# Nanobody design review: a DUF1902 domain-containing protein from Gammaproteobacteria

Target sequence: MKKTFNLDHPKIKVPRVVDSVKHEIRKFLKKERKKPLPSDTKYWGFDCRCGQSEEAAAVVELPLLMETIDDLVANNVMTIYVEITAKAVKVEDSPR

Starting nanobody, numbered sequentially like the target: EVQLVESGGGTVQPGGSLRLSCEVSGTTGDIELMGWDRQAPGKQRELVATINSDGSTNYADSVKGRFAISRDKDKNTVYLEMNNLKPEDTAVYYCDVLTVNPERLKRTLSWGQGTQVTVSS

This is the structural model for those sequences.
Amino acid sequence: MKKTFNLDHPKIKVPRVVDSVKHEIRKFLKKERKKPLPSDTKYWGFDCRCGQSEEAAAVVELPLLMETIDDLVANNVMTIYVEITAKAVKVEDSPR
Amino acid sequence: EVQLVESGGGTVQPGGSLRLSCEVSGTTGDIELMGWDRQAPGKQRELVATINSDGSTNYADSVKGRFAISRDKDKNTVYLEMNNLKPEDTAVYYCDVLTVNPERLKRTLSWGQGTQVTVSS
């Protein structure tokens, strides 16, 4: 996923738009996790970037993604770029 | 908190069979995946088999057709049936579990102490 979300909707309030953004992210992750694994792959992992634009986006750990979005909204950011890239996690690269 | 207890290892002759079991307890989230890795002396740990929450399985090429992973529907127990064992299957076998929180964002991989499988004449 490489997507810019516009939170400024003419008919929908920002908290509802943010909930829709989070739902779309969860739906994407669910689909990606179900993709067939290569034979040398333990599971699908994810690299994330998030910010007010693609250029301003910073690396963020997936568990912190939703909190990062909430922080941007709290700072009156009205466009949010989210980048989520699937990666094969192999057994030798798995943390303990 | 999470505990994984492997059993069923041992010594067998080439062509023999073993059934490994792993009982998982203390999990605080949903189980996304369970599986088995192995490590032979002087070698890197390698994937053996996985089973995900919908029952789909994945196998390393070296064990396809000989090994079968399964899960007990009523327990957090995963099994590895190993048939037609070969000397190159000699390793410590580790059970693991990948759990995910209800928001499906935080994932934790846990593994046990391992069980020895030795295939020798």
């Amino acid at each position: 996923m490489k997507k810019t979300f516009n939170l400024d909707h003419p008919k929908i309030k920002v908290p509802r738009v943010v909930d829709s953004v989070k739902h779309e992210i969860r739906k994407f992750l669910k689909k990606e996790r179900k993709k067939p694994l290569p034979s040398d792959t333990k599971y699908w992992g994810f690299d994330c970037r998030c910010g007010q634009s693609e250029e301003a986006a910073a690396v963020v750990e997936l568990p912190l993604l939703m909190e990062t979005i909430d922080d941007l909204v709290a700072n009156n950011v009205m466009t949010i770029y989210v980048e989520i890239t699937a990666k094969a996690v192999k057994v030798e690269d798995s943390p303990r | 908190e999470v505990q994984l207890v492997e059993s069923g290892g041992g010594t067998v002759q080439p062509g023999g069979s073993l059934r490994l079991s792993c009982e998982v307890s203390g999990t605080t989230g949903d189980i996304e995946l369970m599986g088995w890795d192995r490590q032979a002396p002087g070698k890197q740990r390698e994937l053996v088999a996985t089973i995900n929450s919908d029952g789909s399985t994945n196998y390393a090429d070296s064990v396809k057709g000989r090994f079968a992973i399964s899960r007990d529907k009523d327990k957090n127990t995963v099994y590895l049936e190993m048939n037609n064992l070969k000397p190159e299957d000699t390793a410590v076998y580790y059970c693991d579990v990948l759990t995910v929180n209800p928001e499906r964002l935080k994932r934790t991989l846990s593994w046990g102490q391992g069980t020895q499988v030795t295939v020798s004449s």

All structures and binding outcomes here come from computation, and none has been measured.

## Round 1: E32L

The prediction for E32L in CDR1 is a large setback. The binder's E32 only grazes target R33, yet with leucine the model finds no reliable binding position. Losing an acid beside a basic helix may matter, though so faint a contact hardly explains the drop.

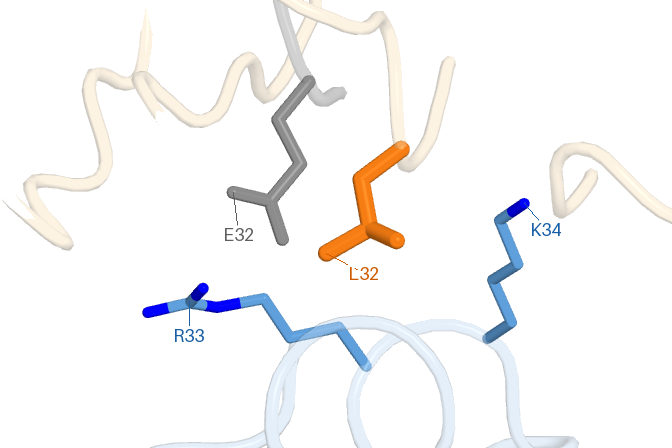
E32L near target R33 and K34, with the old side chain gray, the new one orange and target residues blue. In every panel, a dashed line is a polar contact in that particular model; some don't hold up in repeat predictions, and the text doesn't count them.

## Round 2: E32G and R107I

With E32G and R107I applied, predicted binding is sharply reduced. The parent's R107, in CDR3, rests against target Y43 and hydrogen-bonds to the W44 backbone, despite lying near the positive R33. The variant has no dependable pose, and neither swap can be blamed alone.

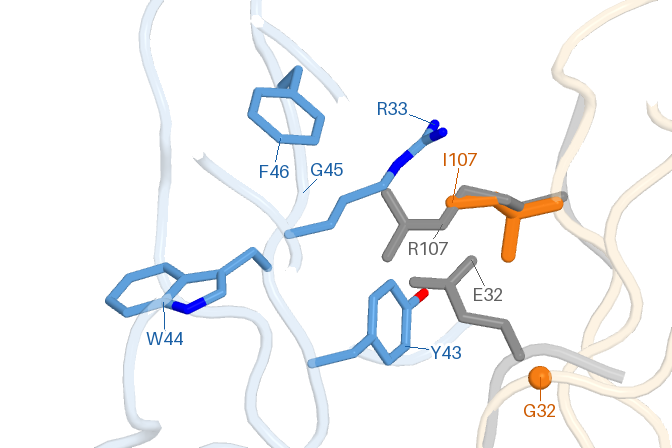
R107I and E32G laid onto the parent's pose, with target R33 and Y43 through F46.

## Round 3: L105H

Relative to the parent, L105H makes a poorer predicted binder. In CDR3, L105 sits against a hydrophobic patch formed by the target's helical L29, L62 and M66. The pose becomes uncertain with histidine, which is probably too polar for that surface.

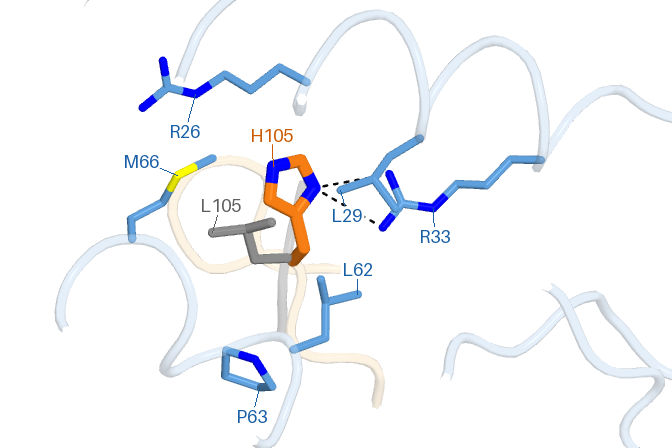
L105H among target R26, L29, R33, L62, P63 and M66.

## Round 4: L33Y

L33Y in CDR1 is a predicted improvement. Leucine only brushes target K42, whereas tyrosine reaches L37 and Y43 and hydrogen-bonds to the target's R33 backbone. The framework also adjusts: binder R45 gains contacts with V91 and R96, and L47 with D40, while D37 leaves V91. The gain may come from either region, and this variant becomes the parent.

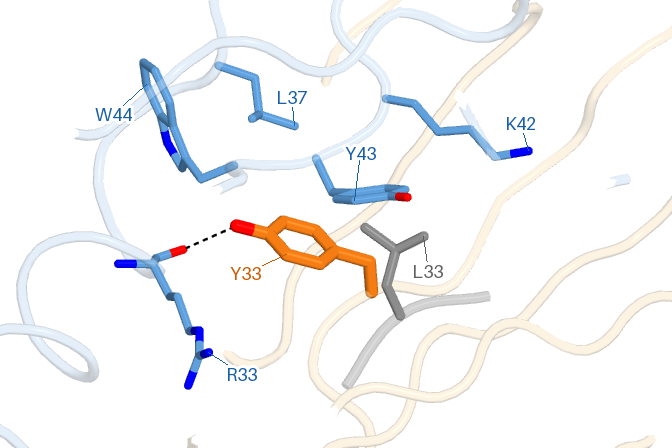
L33Y with target R33, L37, K42, Y43 and W44.

## Round 5: E103W

With E103W in CDR3, binding is expected to weaken. The binder's E103 forms a salt bridge with target R26, and tryptophan merely leans on that arginine. Binder R104 also loses its contacts with K30 and R33. New salt bridges from binder E32 and D96 apparently do not make up the difference.

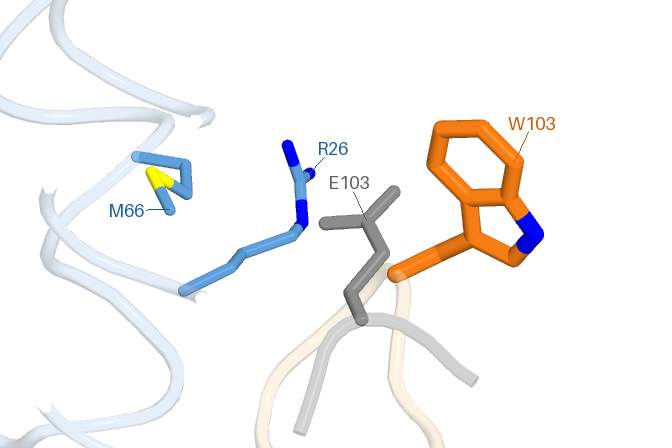
E103W beside target R26 and M66.

## Round 6: N58D

N58D makes a much poorer binder than the parent in the model. In CDR2, N58 lies against target L37 and hydrogen-bonds to the backbone of P38 and T41. Aspartate has a similar shape but lacks the amide donor and brings a negative charge near target D40. Either change could explain why the binder can no longer be placed reliably.

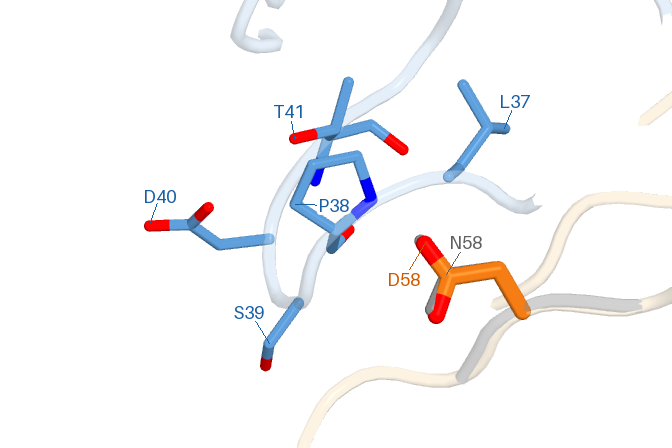
N58D laid onto the parent's pose, along target L37 through T41.

## Round 7: N52T and V100T

N52T and V100T together are a predicted setback. In CDR2, position 52 goes from skimming target R33 and K34 to having no lasting contact, while CDR3 position 100 still just reaches R33. Binder R104 leaves K30 and E32 gains a salt bridge with R33. These small shifts do not identify a cause.

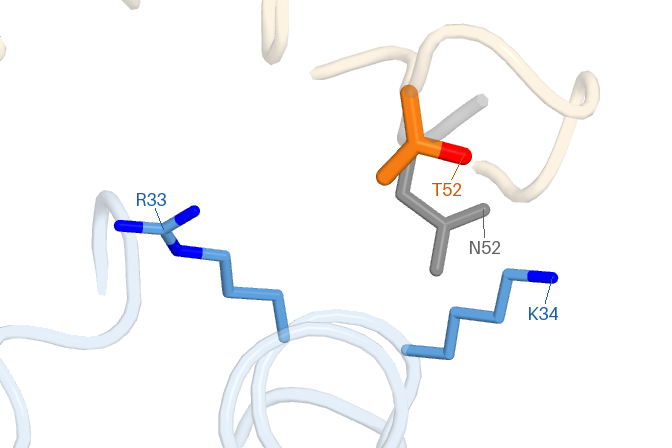
N52T near target R33 and K34.

## Round 8: R104Q

With R104Q in CDR3, modelled binding is reduced. The parent's R104 lies against target K30, and its backbone hydrogen-bonds to R33. Glutamine removes a positive charge close to R33, which might seem helpful, yet the pose becomes uncertain. The long side chain may help support this loop arrangement.

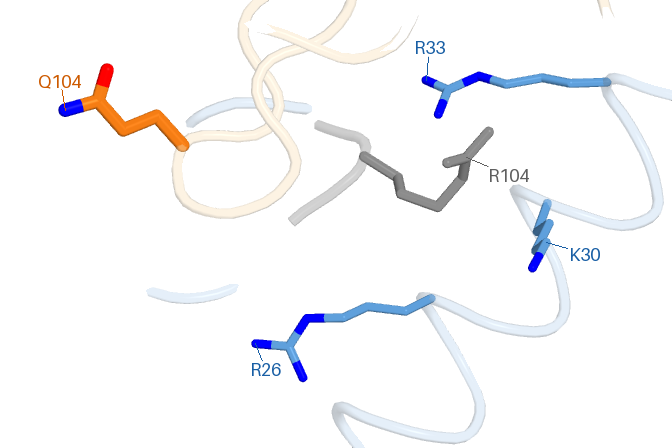
R104Q laid onto the parent's pose, with target R26, K30 and R33.

## Round 9: N52Y

Against the parent, N52Y gives a far poorer predicted binder. The binder's N52 meets target R33 and K34 only lightly, but tyrosine leaves no credible pose. Threonine also appeared in a losing variant, so asparagine's particular shape may matter more than its contacts suggest.

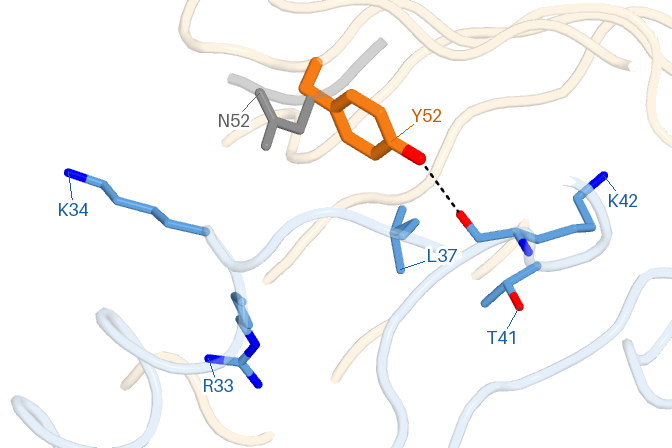
N52Y with target R33, K34, L37, T41 and K42.

## Round 10: L98H and R104F

The computed result for L98H with R104F is a large setback. These CDR3 swaps replace the leucine touching target Y43 and the arginine beside K30 and R33. The model cannot settle on a pose, and the two effects cannot be separated.

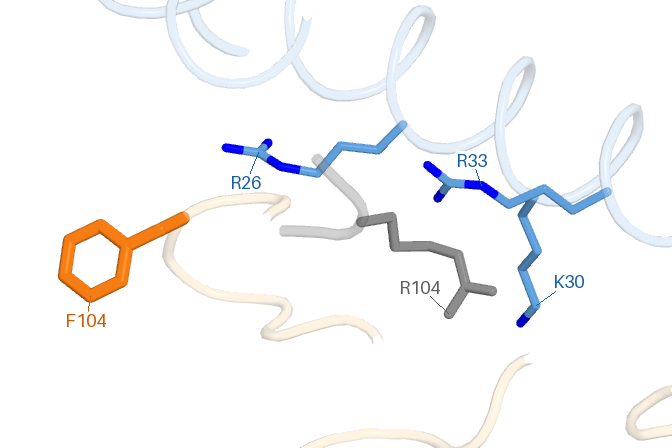
R104F laid onto the parent's pose, with target R26, K30 and R33.

## Round 11: D54V and P102E

With D54V and P102E applied, predicted binding is enhanced. In CDR2, V54 stays against target K34 but gives up aspartate's salt bridge. In CDR3, P102 has no stable contact, whereas E102 forms a salt bridge with R33 and hydrogen-bonds through its backbone to R26.

Binder V100 now rests on target R33, L105 on L29, and Y33 bonds to the W44 backbone, while R104 loses its contacts. An acid plausibly suits this basic helix, but neither swap is tested alone. Both carry forward.

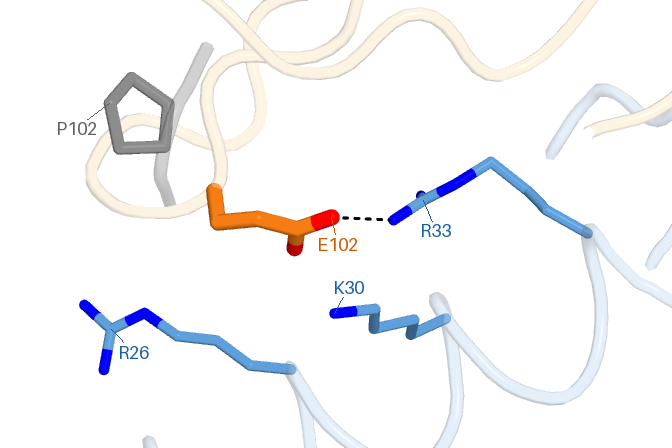
P102E facing target R26, K30 and R33.

## Round 12: E32D and Y33R

E32D with Y33R makes a binder predicted to be about equivalent to the parent. The binder's D32 keeps the salt bridge to target R33. The new arginine still touches target L37 and Y43 but lacks tyrosine's hydrogen bonds to the R33 and W44 backbone, and binder T50 loses its bond to K42. The parent is retained.

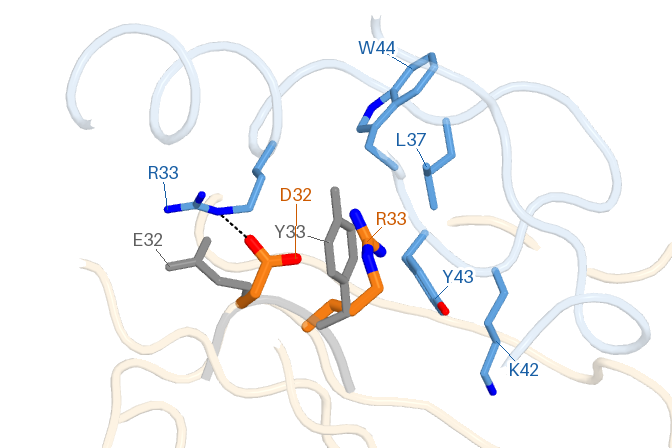
Y33R and E32D with target R33, L37, K42, Y43 and W44.

## Round 13: E32D

E32D alone is a predicted setback. The salt bridge to target R33 survives, but binder Y33 shifts toward K42, losing L37 and its bonds to the target backbone. The shorter acid may pull CDR1 out of place. By comparison, Y33R appears to offset this cost in round 12.

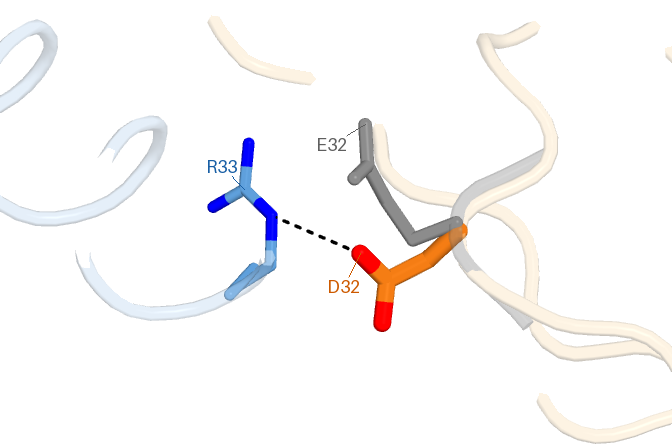
E32D beside target R33.

## Round 14: L98W

With L98W, binding is expected to decline. Tryptophan keeps the contact with target Y43 and adds P95, but binder T50 and L109 lose K42, and E103 loses its salt bridge to R26. The bulky ring probably displaces its neighbors.

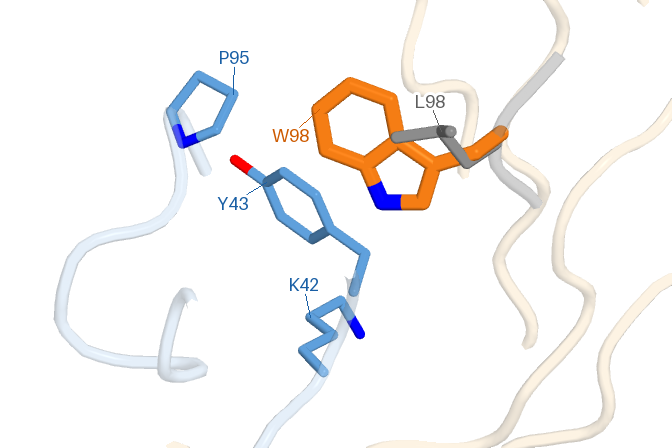
L98W with target K42, Y43 and P95.

## Round 15: L109V

Relative to the parent, L109V in CDR3 makes a weaker predicted binder. Leucine lies against target K42, while valine touches Y43 instead. Binder Y33 also loses L37, and L47 loses V91, suggesting that leucine's extra reach helps seat the nanobody on this strand.

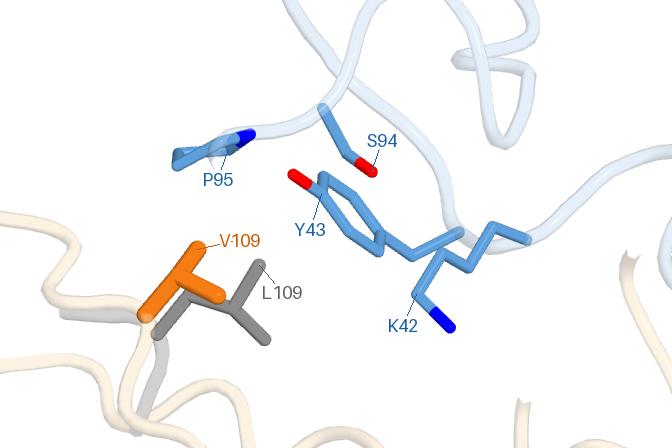
L109V with target K42, Y43, S94 and P95.

## Round 16: R107Q

R107Q is a computed improvement. The parent's R107 now contacts only target Y43. Glutamine hydrogen-bonds to target R33 and the W44 backbone and rests against F46, while binder L105 reaches L65. A neutral amide can accept a hydrogen bond from R33 where arginine would be repelled. That seems to outweigh the loss of binder Y33's bond to W44 and T50's to K42, and Q107 joins the parent.

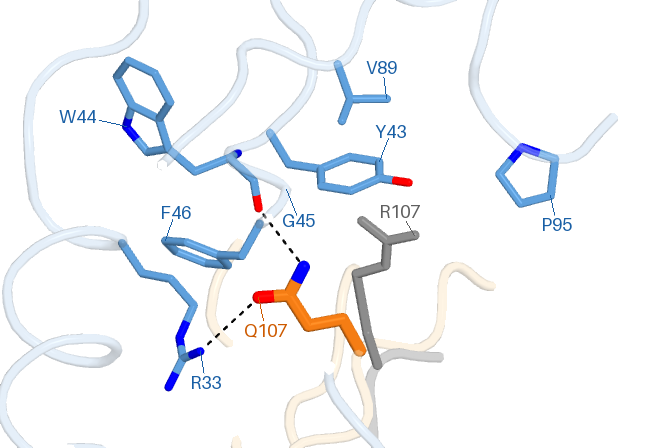
R107Q with target R33, Y43 through F46, V89 and P95.

## Round 17: Y33V

With Y33V applied, modelled binding is enhanced. Valine gives up tyrosine's bond to the target's R33 backbone and only grazes L37, K42 and Y43. Binder L105 also leaves L65, but E32 gains a salt bridge with K34, S53 hydrogen-bonds to K34, and L47 meets T41.

Tyrosine beats leucine in an earlier background, so smaller is not simply better. Here valine may let neighboring residues settle against the target. V33 carries forward.

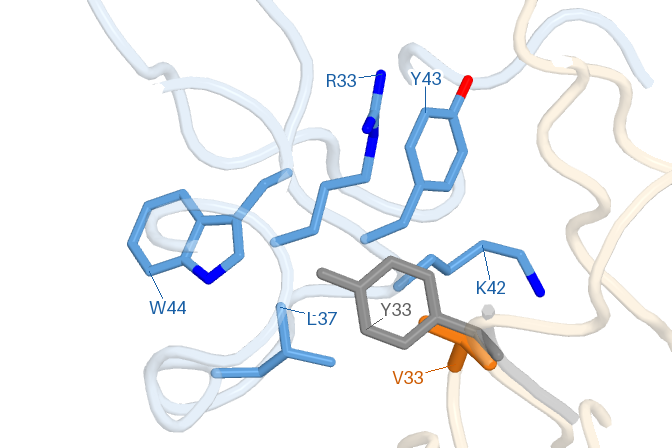
Y33V with target R33, L37, K42, Y43 and W44.

## Round 18: E103W

On this parent, E103W makes an equivalent predicted binder and is not kept. Binder E103 now hardly reaches target R26, so unlike in round 5 there is no salt bridge to sacrifice, which may explain the different result. Tryptophan lies against R26 and bonds to it through its backbone, while binder L109 loses P95.

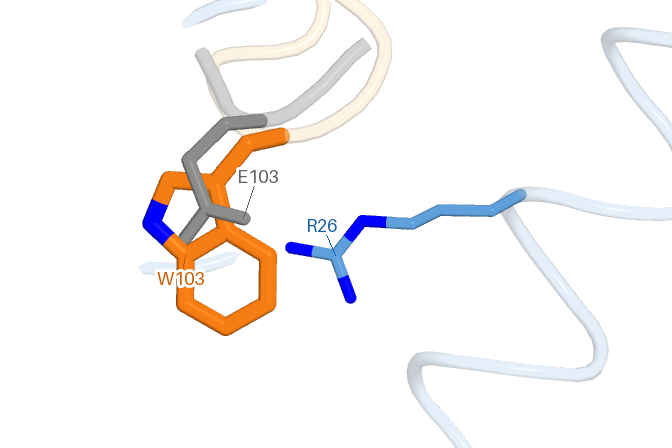
E103W beside target R26.

## Round 19: L105Y

L105Y is a neutral change in the prediction. Tyrosine keeps leucine's contacts with target R26, L29, L62 and M66, extends to K22, I25 and L65, and hydrogen-bonds to the K22 backbone. Meanwhile, binder L47 loses V91 and L109 loses K42, possibly cancelling the gain. Leucine stays.

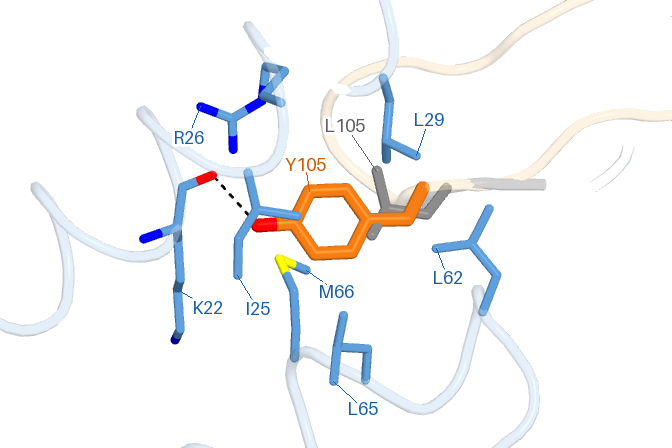
L105Y among target K22, I25, R26, L29, L62, L65 and M66.

## What the target wants from a binder

The best design is the round 17 variant, which differs from the start by L33V, D54V, P102E and R107Q. It has a confidently modelled interface and is predicted to bind far better than the starting nanobody.

Final sequence: EVQLVESGGGTVQPGGSLRLSCEVSGTTGDIEVMGWDRQAPGKQRELVATINSVGSTNYADSVKGRFAISRDKDKNTVYLEMNNLKPEDTAVYYCDVLTVNEERLKQTLSWGQGTQVTVSS

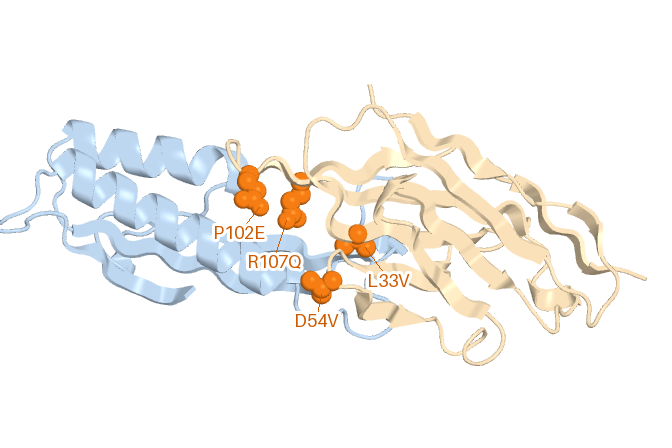
The final complex, with the target pale blue, the binder pale orange and side chains that differ from the start as orange spheres.

Along the target's basic helix, the predictions favor acids and neutral hydrogen-bonding groups. In the final model, binder E32 pairs with K34, E102 pairs with K30, and Q107 links R33 to the W44 backbone. Binder N52, S53 and V54 gather around K34.

The target's L29, L62 and M66 patch favors a substantial, largely nonpolar side chain at binder position 105, with leucine and tyrosine comparable. The L37 to T41 loop favors the amide of binder N58. Around target K42 and Y43, the predictions favor leucines at 98 and 109 and, in the final background, valine at 33. Binder D37 and D96 form salt bridges with K42, and framework R45, L47 and W111 meet V91 and R96, though none of these is varied.

The predictions argue against leucine or aspartate at binder position 32, tyrosine at 52, aspartate at 58, tryptophan at 98, histidine at 105 and valine at 109. Glutamine at 104 also loses while that position contacts the target. Extra contacts at a swapped residue are a poor guide unless the rest of the interface holds its own.